# Reading substitutions in a minibinder for a MerR family regulator

Target, a MerR family transcriptional regulator from Oceanobacillus: MKTLYLISLYGLCQIINVPLGTVKKWIDEYDTYIPKTKINGVTYFELEAIDVLKFIKIYTEEKLEKIKIENMLANTTFVLTEEL

Starting design, an 82-residue minibinder: NEEEDLLSDEEMKEVMRDYLEQFKNLLENPDDEQYFNLAEQLADEQRSVLRSYRKRHGLPTEQAEEFYAEMRRLVEEARAQQ

Modelled complex:
Amino acid sequence: MKTLYLISLYGLCQIINVPLGTVKKWIDEYDTYIPKTKINGVTYFELEAIDVLKFIKIYTEEKLEKIKIENMLANTTFVLTEEL
Amino acid sequence: NEEEDLLSDEEMKEVMRDYLEQFKNLLENPDDEQYFNLAEQLADEQRSVLRSYRKRHGLPTEQAEEFYAEMRRLVEEARAQQ
């Protein structure tokens, strides 16, 4: 049985190499596209959130507007990276 | 004056406090294996976060290792009390 791996907000910042304030902003702005779960009142993020945030980082750095990034997220299927 | 840091000095202080609080909160439910697994994952995560911060500031990592060992001991103690 596969255990769902969760990451805190702080772990996300480290993995994608983006400052905490910026990641908080993106999580707020793209809330519905970022898979997360709440345990004991604390929010943790699923592994797919890494790919979503990396996507947001790439296209924000390419200066795409938020609405265009959202449209791309709505039409994109993210595949979780797993070792076989 | 390093603007490259993912966390400011004040943020790092709050992050370490917050990790400890989350860790203790998860261990209050010793019969829930999912909570123990997440607590162990948080211990590994905070170790990595603190190592990265101290490396960028040229600080020794012994404190990060001591904190990690303490968190591991708390998990083992909670499991022994089942």
């Amino acid at each position: 049985m596969k255990t769902l791996y969760l990451i805190s907000l702080y772990g996300l910042c480290q993995i994608i190499n983006v400052p905490l304030g910026t990641v908080k902003k993106w999580i707020d702005e793209y809330d519905t596209y970022i898979p997360k779960t709440k345990i004991n009142g604390v929010t943790y993020f699923e592994l797919e959130a890494i790919d979503v945030l990396k996507f947001i980082k790439i296209y924000t750095e390419e200066k795409l507007e938020k609405i265009k990034i959202e449209n791309m997220l709505a039409n994109t299927t993210f595949v979780l990276t797993e070792e076989l | 004056n390093e603007e490259e840091d993912l966390l400011s000095d004040e943020e790092m202080k709050e992050v370490m406090r917050d990790y400890l609080e989350q860790f203790k909160n998860l261990l209050e439910n010793p019969d829930d294996e999912q909570y123990f697994n997440l607590a162990e994952q948080l211990a590994d995560e905070q170790r990595s976060v603190l190592r990265s911060y101290r490396k960028r500031h040229g600080l020794p990592t012994e404190q990060a290792e001591e904190f990690y060992a303490e968190m591991r001991r708390l998990v083992e103690e909670a499991r022994a009390q089942q």

The site spans the target's helices (including Y10, G11, C13, Q14 and L20), strands (I39, V42 and Y44) and loops (including S8, N17 and N40). The binder meets it with an N-terminal loop and two helices. Every structure and binding effect described here is predicted by computation rather than measured.

Substitutions are always in the binder. Each variant is built on, and compared with, the best design so far, called the working design.

## 1. L6→N, E11→D, V49→F

Q: Loop residue L6 touches target N17, V18 and P19 and shares a backbone hydrogen bond with target L20. E11 (helix 1) rests on target L20, and V49 (helix 2) on target Q14. Are these substitutions expected to enhance or reduce affinity?

A: Expected to reduce it. No reliable pose emerges. Lost nonpolar contact or added bulk may matter, but the effects cannot be separated.

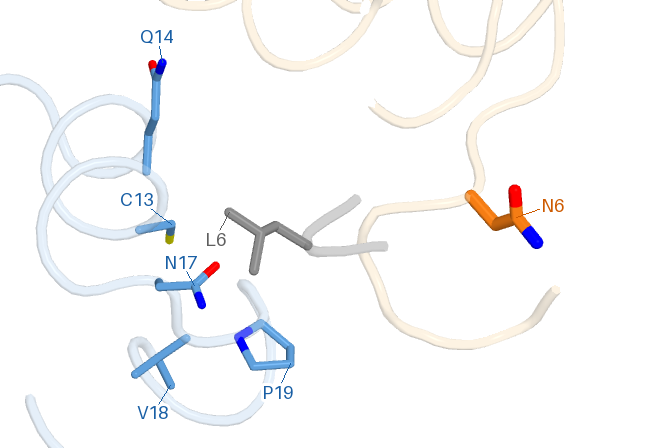
L6→N overlaid on the earlier pose, with the old side chain gray, the new one orange, and target C13, Q14, N17, V18 and P19 blue. The close-ups each come from a single predicted structure, whose polar contacts are dashed; the text goes by what most predictions agree on, which may be fewer bonds.

## 2. L42→F

Q: L42, in helix 2, lies against target Y44. Is phenylalanine a help, a hindrance or neither for binding?

A: A predicted hindrance. The binder's placement becomes uncertain, perhaps because a rigid ring fits poorly where leucine sits.

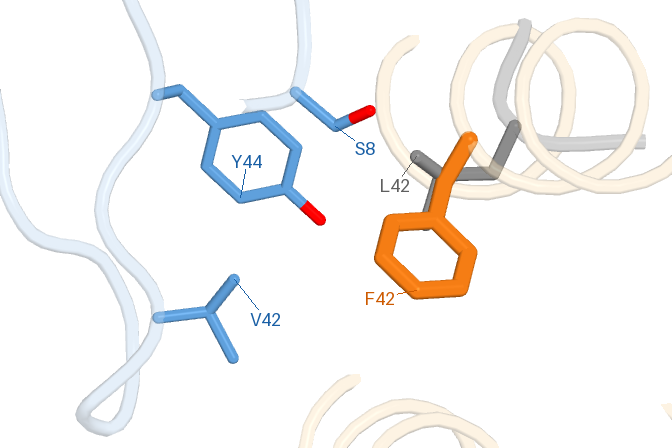
L42→F beside target S8, V42 and Y44.

## 3. N25→L

Q: N25, in helix 1, only grazes target N40. Claim: leucine here makes a better binder. Agree or disagree?

A: Disagree; predicted binding is about equal. L25 packs against target N40 and hydrogen-bonds to it through the backbone, but these contacts bring no clear benefit. N25 stays.

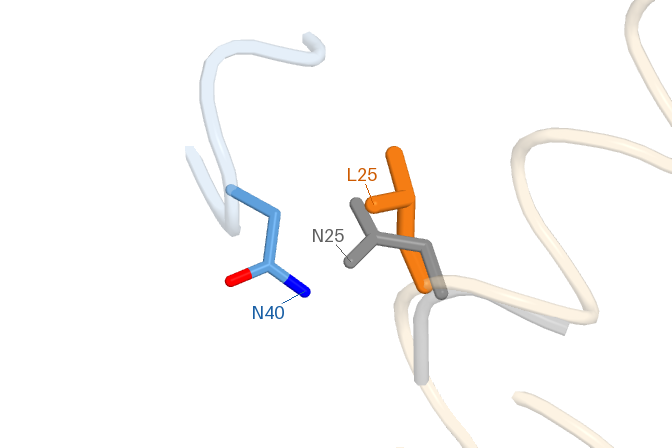
N25→L beside target N40.

## 4. E11→Q, L42→R, E45→Q

Q: E11 touches target L20, and L42 target Y44. E45, in helix 2, hydrogen-bonds to target S8 and the backbone of target S8 and G11. Should affinity rise or fall?

A: It is expected to fall, with no dependable pose. Neutralizing E45 could weaken its hydrogen bonds, and arginine brings charge to a packing position, though neither substitution is isolated.

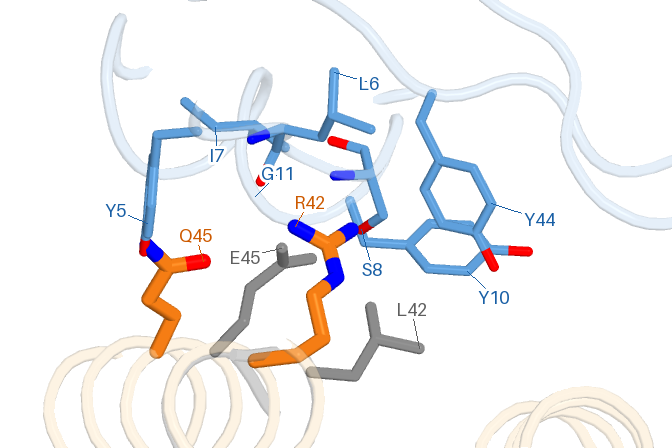
E45→Q and L42→R overlaid on the earlier pose, near target S8, G11 and Y44.

## 5. Q22→M

Q: Q22, in helix 1, touches target V42 and hydrogen-bonds to target Y44. What is your verdict on methionine: help, hindrance or neither?

A: A help to predicted binding, and M22 enters the working design. It gives up the hydrogen bond but nestles among target S8, Y10, V42 and Y44. This largely aromatic and nonpolar patch probably prefers a flexible hydrophobic chain to an amide. Binder N25 also gains hydrogen bonds to target N40, and binder Y35 reaches target L4.

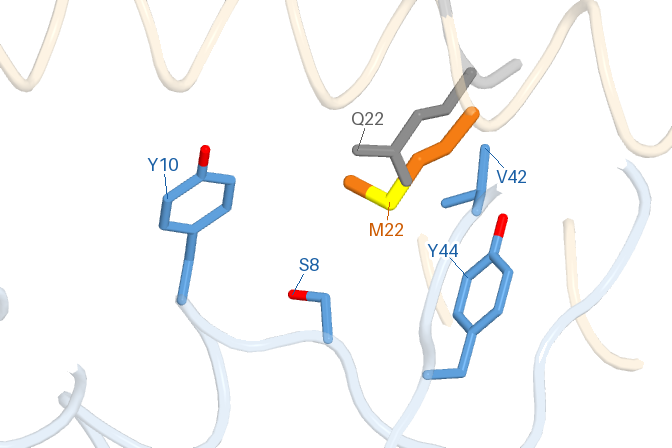
Q22→M among target S8, Y10, V42 and Y44.

## 6. E3→D, V15→R, Y35→H

Q: Loop residue E3 has no lasting contact, V15 (helix 1) meets target Y10, and Y35 (helix 2) meets target L4 and I39. Claim: this variant binds better. Agree?

A: Disagree; it is predicted to bind far worse and cannot be placed reliably. A long, charged arginine against target Y10 is a plausible but unproven cause.

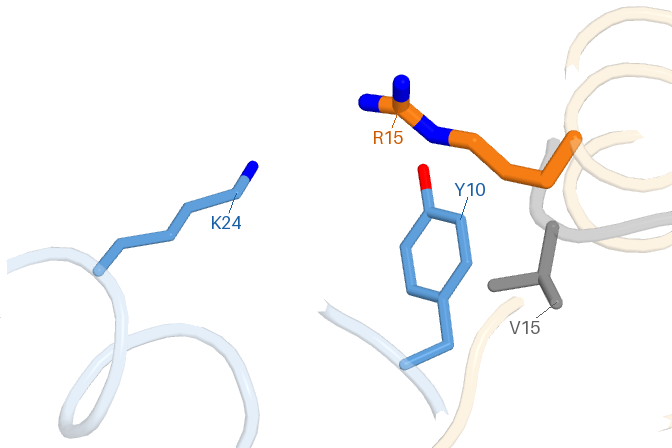
V15→R overlaid on the earlier pose, near target Y10 and K24.

## 7. Q34→L, E45→W, S48→H

Q: Along helix 2, Q34 touches target K2 and L4, E45 hydrogen-bonds to target S8 and G11, and S48 to target Q14. Is this combination affinity-enhancing or affinity-reducing?

A: Expected to be strongly reducing, with no settled pose. Tryptophan cannot reproduce glutamate's hydrogen bonds, which may explain the loss, although the other substitutions could contribute.

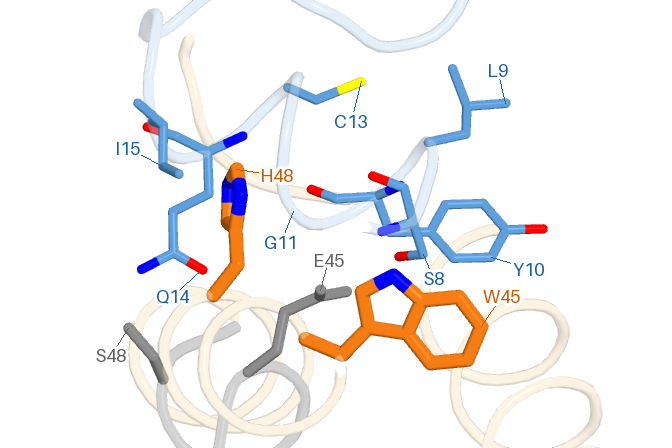
E45→W and S48→H overlaid on the earlier pose, near target S8, G11 and Q14.

## 8. Y19→H, N29→Q, L38→F

Q: Y19 (helix 1) hydrogen-bonds to target S8 and leans on target Y10. Loop residue N29 lacks a steady partner, while L38 (helix 2) contacts target L6 and Y44. Help, hindrance or neither?

A: A large predicted hindrance, leaving the new contacts unknown. Histidine's shorter reach or phenylalanine's bulk might disturb the fit.

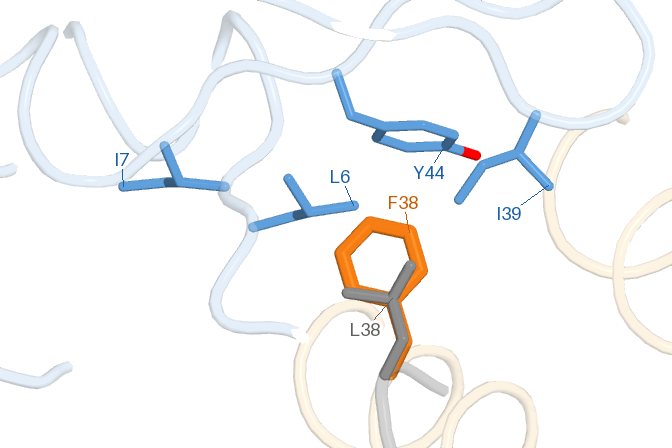
L38→F beside target L6, I7, I39 and Y44.

## 9. L42→V

Q: L42 rests on target Y44. Claim: the smaller valine improves on the working design. Agree or disagree?

A: Disagree; modelled binding is far worse, and the pose is uncertain. Valine may fall short of the target's ring, and its β-branching is less favorable in a helix.

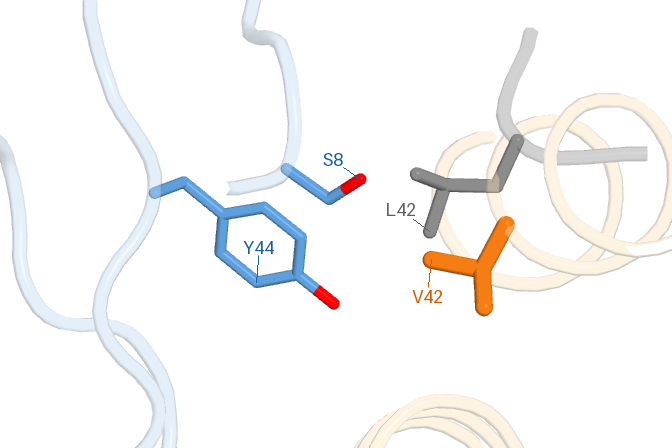
L42→V beside target S8 and Y44.

## 10. L42→M

Q: Methionine replaces the same leucine against target Y44. Is affinity expected to increase or decrease?

A: To decrease sharply, with no convincing pose predicted. Since phenylalanine, valine and methionine all lose ground, leucine's shape probably matters beyond its hydrophobicity.

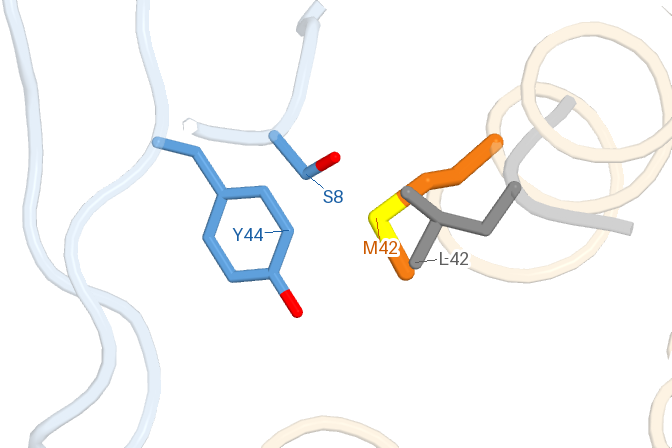
L42→M beside target S8 and Y44.

## 11. E11→D, E45→Y

Q: E11 lies on target L20, while E45 hydrogen-bonds to target S8 and G11. Do these substitutions help binding, hinder it or do neither?

A: They are predicted to hinder it greatly, and the binder finds no clear placement. Losing the E45 carboxylate is again a suspect, but shortening E11 may also cost contact.

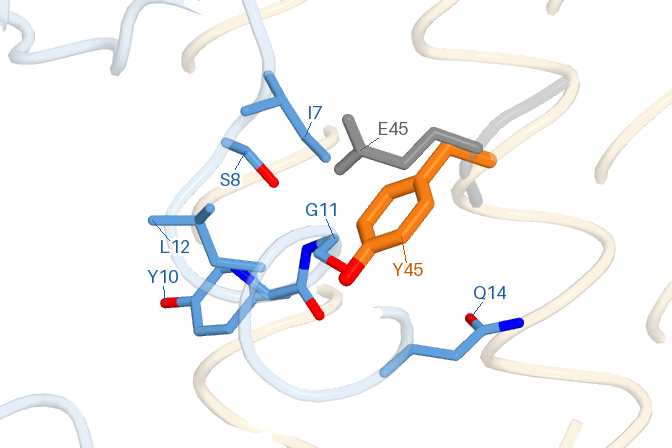
E45→Y overlaid on the earlier pose, near target S8, Y10, G11 and Q14.

## 12. L6→P, E28→K

Q: Binder L6 touches target N17, V18 and P19 and bonds backbone to backbone with target L20. E28, in helix 1, has no stable contact. Claim: this variant is the better binder. Agree?

A: Agree; it is predicted to bind better, and both substitutions are kept. P6 retains the backbone bond and now meets target C13, while K28 has no steady partner either. Binder L7 and Q41 gain packing on target Y10 and Y5, respectively. Binder Y35 and Q41 lose contacts with target L4, and binder L42 loosens from target Y44. Proline may usefully stiffen the loop, though the charge reversal could contribute.

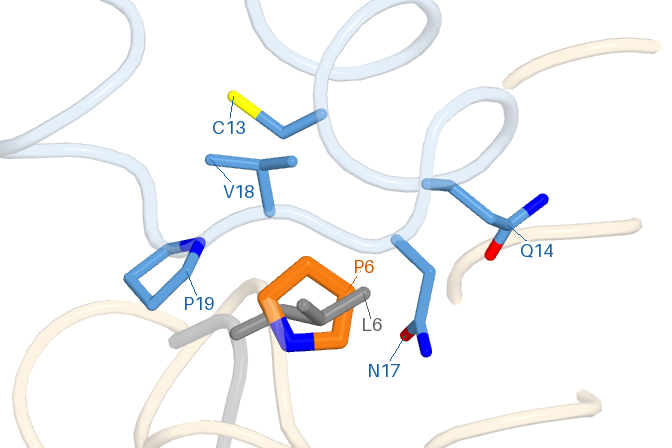
L6→P near target C13, N17, V18 and P19.

## 13. V15→T, L42→Y, S52→V

Q: V15 contacts target Y10, L42 now just brushes target S8 and Y44, and S52 (helix 2) skims target Q14. Enhancing or reducing for affinity?

A: Expected to be greatly reducing, without a trustworthy pose. A poorly fitting ring at position 42 would echo the phenylalanine result, but the blame may be shared.

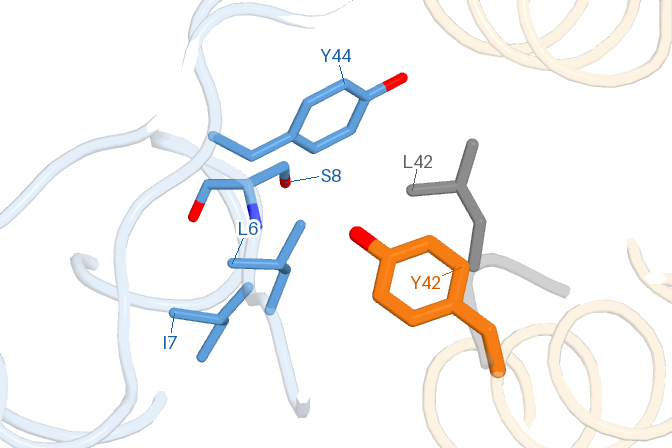
L42→Y overlaid on the earlier pose, near target L6, I7, S8 and Y44.

## 14. L7→F, Y35→H, Q41→N

Q: Loop residue L7 touches target Y10 and L20. In helix 2, Y35 meets target I39 and Q41 target Y5. Your verdict: help, hindrance or neither?

A: A predicted help, and all three carry forward. F7 keeps leucine's partners and adds target C13, H35 still meets target I39, and N41 only grazes target Y5 and L6. Binder L42 regains target Y44, while binder S48 loses its hydrogen bond to target Q14. The larger F7 may fill its nonpolar patch better, though its contribution is not isolated. H35 is evidently tolerated here, which points suspicion toward R15 in variant 6.

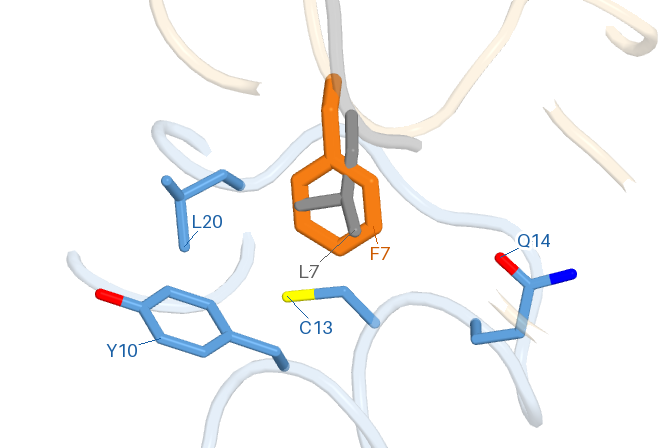
L7→F among target Y10, C13, Q14 and L20.

## 15. E14→L, V15→A, S48→F

Q: E14 (helix 1) has no persistent contact, V15 touches target Y10, and S48 scarcely reaches target Q14. Claim: this variant binds better. Agree or disagree?

A: Disagree; computed binding is about equal, so none is kept. L14 brushes target Y10, A15 still packs there, and F48 lies on target Q14. Binder S52 trades its hydrogen bond to that glutamine for packing, binder R56 gains a hydrogen bond to it, and binder P6 reaches target N17. Gains and losses may cancel.

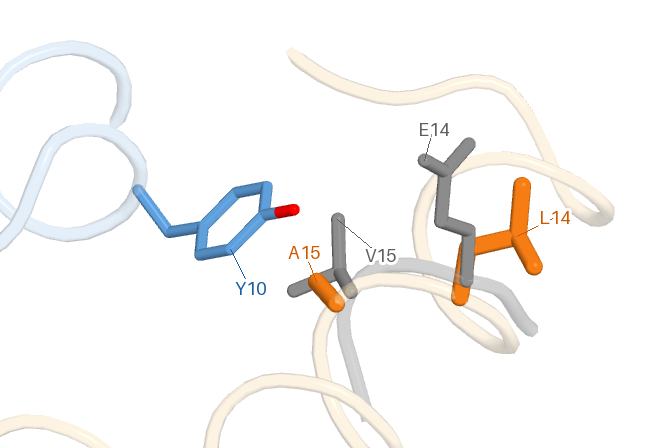
V15→A and E14→L beside target Y10.

## 16. E4→P

Q: Loop residue E4 makes only glancing contact with target N17. Is proline expected to enhance or reduce affinity?

A: Expected to do neither, so E4 stays. P4 is equally peripheral to target N17, which probably explains the indifference. A new contact between binder Q34 and target T3 brings no evident gain.

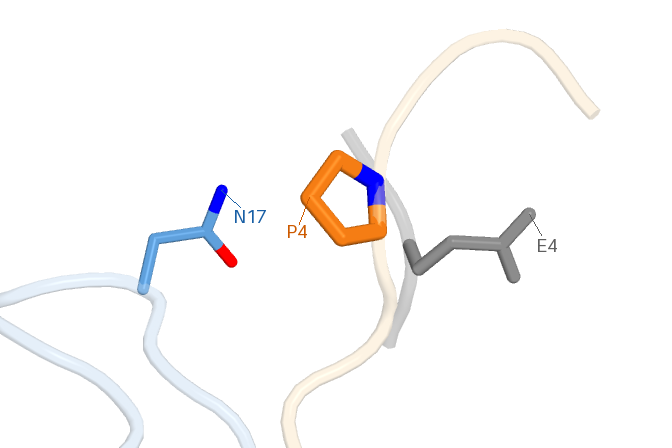
E4→P beside target N17.

## What this target wants from a binder

The best design overall is variant 14, which carries L6→P, L7→F, Q22→M, E28→K, Y35→H and Q41→N. It has a confidently modelled interface and is predicted to bind far better than the start.

Final design: NEEEDPFSDEEMKEVMRDYLEMFKNLLKNPDDEQHFNLAENLADEQRSVLRSYRKRHGLPTEQAEEFYAEMRRLVEEARAQQ

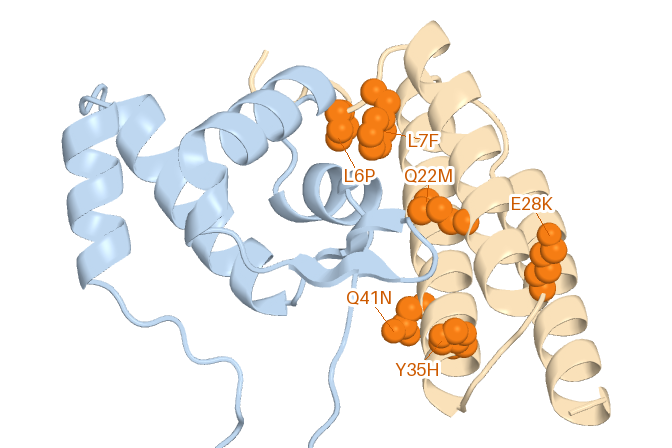
The final complex, with the target pale blue, the binder pale orange and side chains that differ from the start as orange spheres.

The predictions favor close nonpolar packing around target Y10 and Y44. Binder M22 bridges both and is the only improvement traced to a single substitution. Binder F7, V15 and Y19 surround target Y10, with binder D18 adding a hydrogen bond, while binder leucines 38 and 42 cover target Y44. In the binder's loop, proline at 6 and an aromatic ring at 7 appear to suit target C13 and L20, although each arrives with other substitutions.

The favored design also keeps polar partners: binder E45 for target S8, binder N25 for target N40, and binder S52 for target Q14. Binder E11, H35 and V49 add packing on target L20, I39 and Q14, respectively.

The predictions argue against replacing binder L42, even with the hydrophobic alternatives tried. Less certainly, because the evidence comes from combined substitutions, they discourage replacing binder E45, placing arginine at 15, or pairing histidine at 19 with phenylalanine at 38. Extra contacts at the rim do not by themselves promise better predicted binding.